A binder at this site faces a chemical problem: it has to cover hydrophobic side chains that lie among charged ones, on a surface built from helices and loops. The target is a DUF1127 domain-containing protein from Roseobacteraceae, and the binder is a helical minibinder of 77 residues.

Target sequence: MEIAANTSRIETGVNASWFSAMVDGGLTKLRQFRAYRRTMDELNTLDDRELADLGLSRAMFRGIAREAALKS

Starting binder: DSESEALIEALLMVIRVYREARREKRENGGPSERVIEAIRAIKSMADEAPGENGSDVVRFYYRMYKFLQRLLEEISQ

A model of the two together, with the target as the first chain:
């Protein structure tokens, strides 16, 4: 209570803002990682014929998945 | 740049529609009407793509067009 009470006056405002920002940043990183993994999994289901049709090589997958994660 | 980002977004949209269509064919015997309409819309955009022959944009849309034609053949059989 004593430390929590002190934090609730000013630090609850700052802690809530800081905590919310930290939680939002962590949720953003988690969402981006999930989008990266999903995109990599999607790309890895393509066979060599499908890749040739799309003009893709497997070397491009991480770049494509990174773009998908950044836009998630 | 913004043109490259748009092309990557279109590519990912096509891949995702493709995967969903294949999943629906595998699980339900065929893609839903919604997925078929999405595939046709993407193909129509590829058919209408402007550009000079040999440009990267034209090559991109021809690849998408060929891929979508093959997809339609595979999911319709």
């Amino acid at each position: 209570m004593e430390i929590a009470a002190n934090t609730s006056r000013i630090e609850t405002g700052v802690n809530a803002s800081w905590f919310s920002a930290m939680v939002d940043g962590g949720l953003t990183k988690l969402r981006q990682f999930r989008a990266y993994r999903r995109t990599m999994d999607e790309l890895n289901t393509l066979d060599d014929r499908e890749l040739a049709d799309l003009g893709l090589s497997r070397a491009m997958f991480r770049g494509i998945a990174r773009e998908a994660a950044l836009k998630s | 740049d913004s043109e490259s980002e748009a092309l990557i977004e279109a590519l990912l949209m096509v891949i995702r529609v493709y995967r969903e269509a294949r999943r629906e064919k595998r699980e339900n015997g065929g893609p839903s009407e919604r997925v078929i309409e999405a595939i046709r819309a993407i193909k129509s955009m590829a058919d209408e793509a402007p550009g000079e022959n040999g440009s990267d944009v034209v090559r991109f849309y021809y690849r998408m067009y060929k891929f979508l034609q093959r997809l339609l053949e595979e999911i319709s059989q």

All structures and binding effects here come from a predictive model, with none measured in a laboratory. Each mutant is made from the working design, the best binder so far. Residues belong to the binder unless assigned to the target.

## Mutant 1

Problem: R19N replaces a helix 1 arginine that forms a salt bridge with target E42, while S44R alters a helix 2 serine with no lasting target contact. How does binding respond?

Solution: Predicted binding is stronger, and both replacements are kept. N19 hydrogen-bonds to target T45, R63 gains a hydrogen bond to the backbone of target D53, and R44 stays unengaged. The new bonds may outweigh the lost bridge, though neither replacement is tested alone.

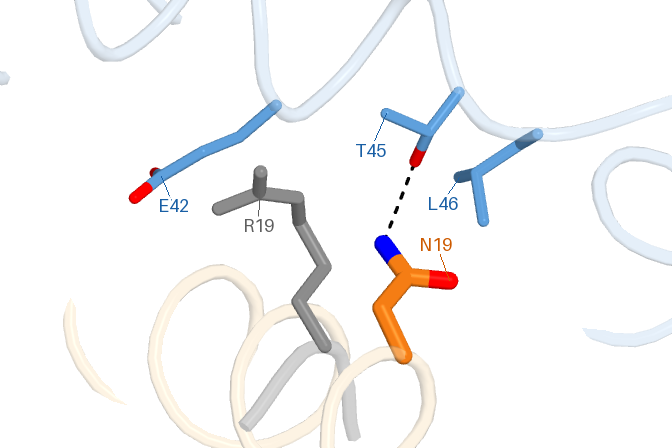
R19N beside target E42, T45 and L46, with the old side chain gray, the new one orange and target residues blue. Throughout, dashed lines are the polar contacts of just the one model drawn; only those that persist from model to model count as bonds in the text.

## Mutant 2

Problem: Y18, on helix 1, lies against target E50 and hydrogen-bonds to it. M64, on helix 3, has no stable target partner. What follows from Y18R with M64A?

Solution: The calculation favors the pair, which joins the working design. R18 forms a salt bridge with target E50, hydrogen-bonds to the side chain and backbone of target T45, and rests against target L46. A64 grazes target L54, while R63 and F67 lose packing against target G55 and D53, respectively. Arginine's charge and reach plausibly help, but M64A may contribute.

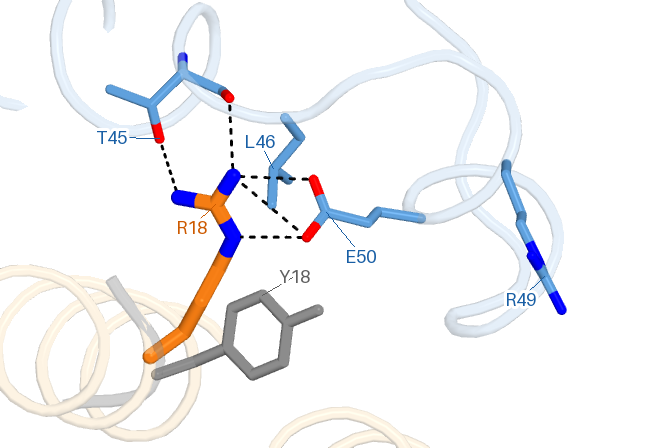
Y18R with target T45, L46, R49 and E50.

## Mutant 3

Problem: I8, on helix 1, sits against target I64 and E67. What does the larger side chain of I8W do?

Solution: Computed binding goes down, so I8 stays. W8 meets target E67, A68 and K71 but leaves target I64, and F60 and R63 gain contact with target L54. Wider coverage apparently cannot replace isoleucine's compact hydrophobic fit.

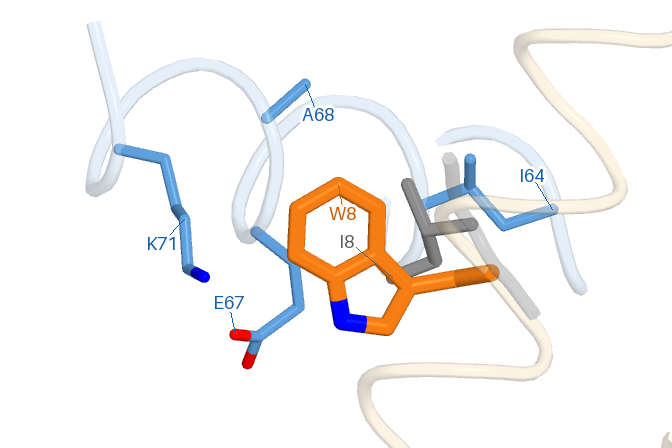
I8W with target I64, E67, A68 and K71.

## Mutant 4

Problem: F67, on helix 3, presses against target E50 and L54. How does F67L fare?

Solution: This mutant is predicted to bind far more tightly and becomes the working design. L67 keeps both partners. F60 now meets target L54 and N19 settles against target T45, although R18 loses its hydrogen bond to that threonine's side chain. Leucine, smaller but still hydrophobic, may let the helices seat better.

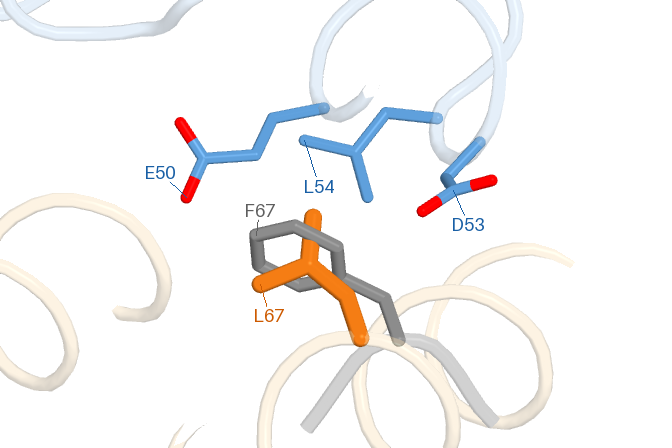
F67L with target E50, D53 and L54.

## Mutant 5

Problem: On helix 1, E5 touches target K71, while A6 has no regular target contact. What is the effect of E5I with A6D?

Solution: Computed binding is about the same, and neither is adopted. I5 still touches target K71, D6 finds no partner, and R63 loses its hydrogen bond to the backbone of target D53. The charge at position 5 seems dispensable.

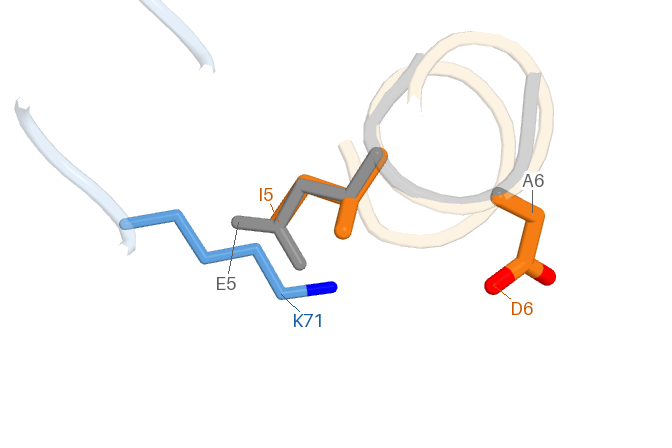
E5I and A6D with target K71.

## Mutant 6

Problem: On helix 3, F60 and L67 both contact target L54, and L67 also meets target E50. What happens with F60W and L67K?

Solution: Predicted binding is far weaker, and the pair is dropped. The binder cannot be placed reliably, so its new contacts are unknown. Burying a charge beside target L54 may be costly, or tryptophan may crowd the site; the two effects cannot be separated.

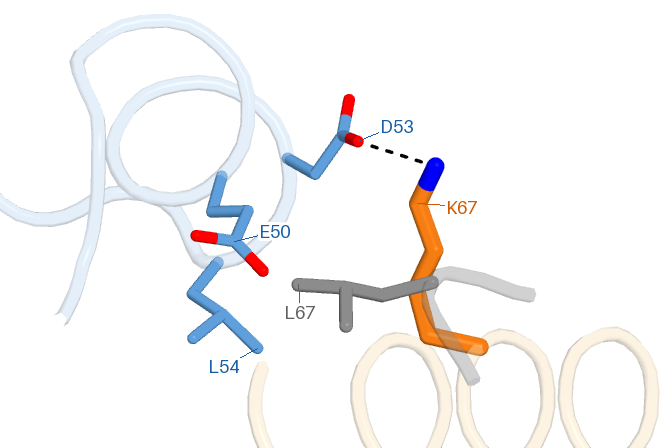
L67K with target E50, D53 and L54.

## Mutant 7

Problem: Neither R26, on helix 1, nor N53, in a loop, consistently touches the target. What do R26K and N53G do?

Solution: Predicted binding is essentially unchanged, and the working design stands. Both new residues also remain off the interface, which probably explains the result.

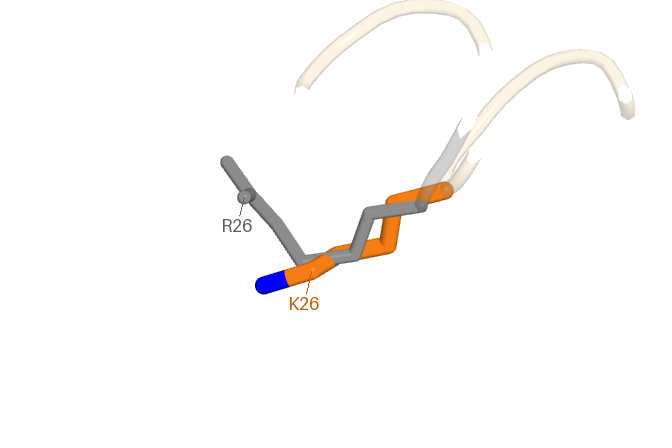
R26K, with no target residue near enough to draw.

## Mutant 8

Problem: R16, on helix 1, lies against target E42 in a salt bridge, close to the like charge of target R38. How does R16K compare?

Solution: It is predicted to bind more weakly, so R16 remains. K16 holds no lasting target contact. Positive charge alone seems insufficient, perhaps because the pairing needs arginine's longer reach and broad guanidinium group.

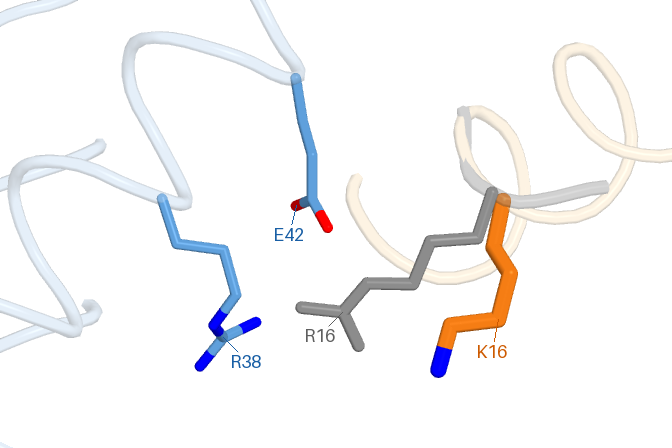
R16K with target R38 and E42.

## Mutant 9

Problem: E9Q, on helix 1, and E33A, on helix 2, neutralize glutamates that have no stable target partners. Does binding shift?

Solution: Computed binding stays roughly level, and neither is kept. Q9 and A33 are likewise unengaged, suggesting that these charges matter little to the interface.

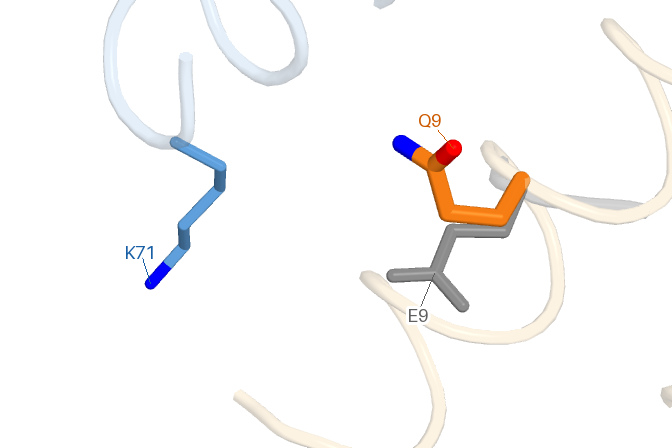
E9Q with target K71.

## Mutant 10

Problem: On helix 1, R16 pairs with target E42, and N19 touches and hydrogen-bonds to target T45. What comes of R16N with N19T?

Solution: The pair is disfavored by the calculation and set aside. N16 loses hold of the target, and T19 only brushes target T45. L12 also leaves target T39. New contacts from I8 to target A68 and from R18 to target T45 apparently fail to offset these losses.

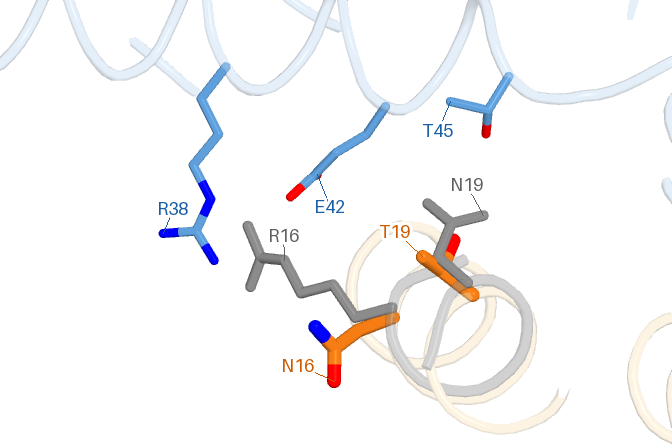
R16N and N19T with target R38, E42 and T45.

## Mutant 11

Problem: R16 bridges to target E42, while R63, on helix 3, hydrogen-bonds to the backbone of target A52 and D53. How does R16K fare alongside R63H?

Solution: The mutant is predicted to bind worse, so both arginines stay. K16 again lacks a partner, and H63 merely skims target D53 and L54. Histidine may be too short for the backbone bonds, but R16K is disfavored alone, leaving the cost of R63H uncertain.

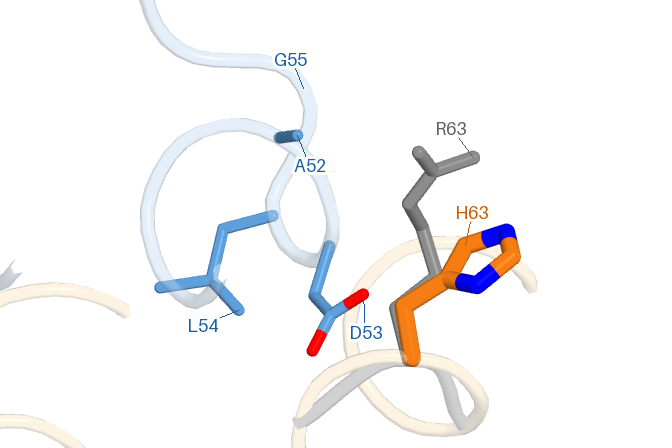
R63H with target A52, D53, L54 and G55.

## Mutant 12

Problem: L12, on helix 1, rests on target T39. R70, on helix 3, forms a salt bridge with target D53 and lies against the like-charged target R49. What do L12T and R70N bring?

Solution: Computed binding goes down, and both are discarded. T12 scarcely reaches target E42, and N70 only grazes target D53. I8 loses target I64, while R63 gains target L54. Reduced hydrophobic packing, the missing salt bridge or both could be responsible.

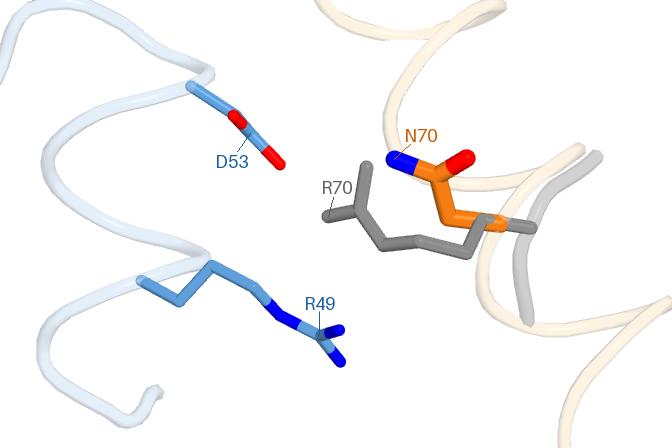
R70N with target R49 and D53.

## Mutant 13

Problem: On helix 1, E9 has no regular target partner, while R22 forms a salt bridge with target E50. What results from E9F with R22V?

Solution: Predicted binding is about the same, and the working design stands. Neither new residue engages the target. I8 trades target I64 for A68, L12 leaves target T39, and R18 leaves target L46. The contacts do not explain this tolerance, though R18's own bridge to target E50 may make R22 redundant.

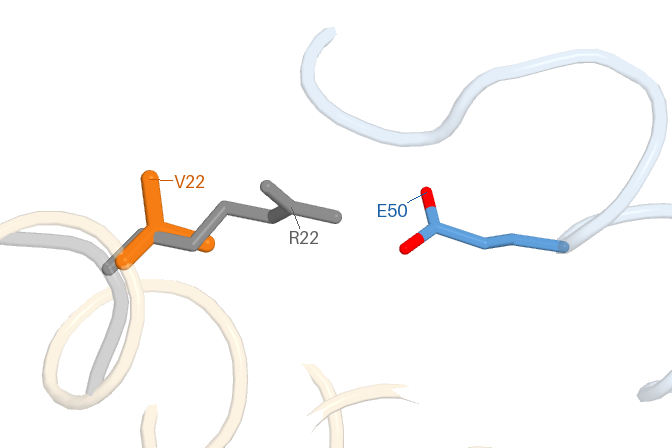
R22V with target E50.

## Mutant 14

Problem: S4, on helix 1, lightly brushes target E67. What does S4V do?

Solution: Computed binding holds about level, and S4 is retained. V4 makes no persistent target contact, so the position is probably too peripheral to matter.

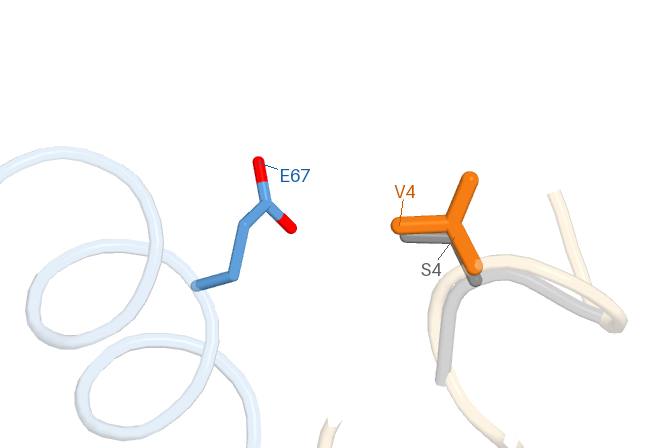
S4V with target E67.

## Mutant 15

Problem: V58, on helix 3, has no consistent target contact. How does V58A affect binding?

Solution: The mutant is predicted to bind about equally well and is not adopted. A58 also stays off the interface, and the fold presumably tolerates the smaller side chain.

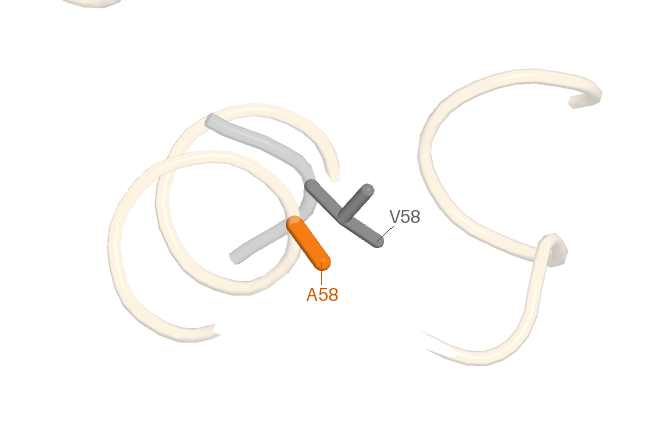
V58A, with no target residue near enough to draw.

## Mutant 16

Problem: E5, on helix 1, leans on target K71. What does E5I do on its own?

Solution: Predicted binding is essentially unchanged, so E5 stays. I5 keeps the contact with target K71, suggesting that either side chain can rest against lysine's hydrocarbon stem.

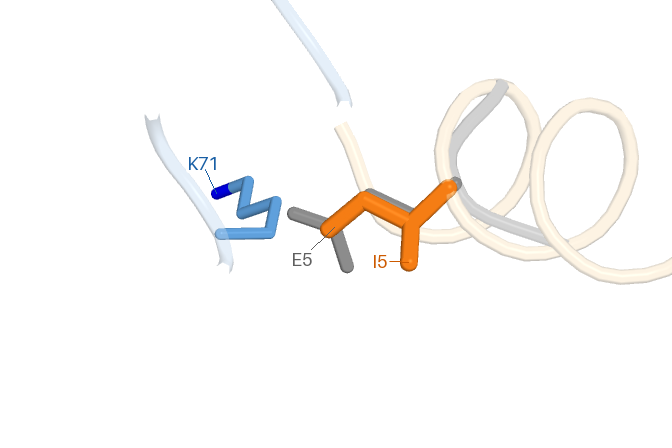
E5I with target K71.

## What the target wants

The best design overall is mutant 4, which carries Y18R, R19N, S44R, M64A and F67L and is predicted to bind far better than the starting binder.

Final binder: DSESEALIEALLMVIRVRNEARREKRENGGPSERVIEAIRAIKRMADEAPGENGSDVVRFYYRAYKLLQRLLEEISQ

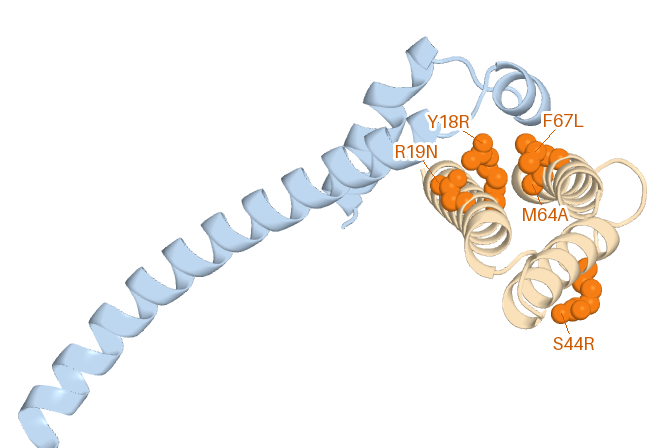
The final complex, with the target pale blue, the binder pale orange and side chains that differ from the start as orange spheres.

The predictions favor moderately sized hydrophobic side chains on helices 1 and 3. I8 and L11 cover target I64, L12 meets target T39, and I15 lies against target L43 and L46. L67 joins F60 on target L54, and leucine in place of phenylalanine at position 67 is the clearest single gain.

Around this core, the favored design pairs arginines with acids: R16 with target E42, R18 with target E50 and R70 with target D53. Of these, only R16 is tested alone. N19 hydrogen-bonds to target T45, R63 holds the backbone of target A52 and D53, and E74 pairs with target R49.

The calculation disfavors tryptophan at position 8, shorter side chains at 16, L12T with R70N, and especially F60W with L67K. It is largely indifferent to the replacements tried at positions 4, 5, 6, 9, 22, 26, 33, 53 and 58.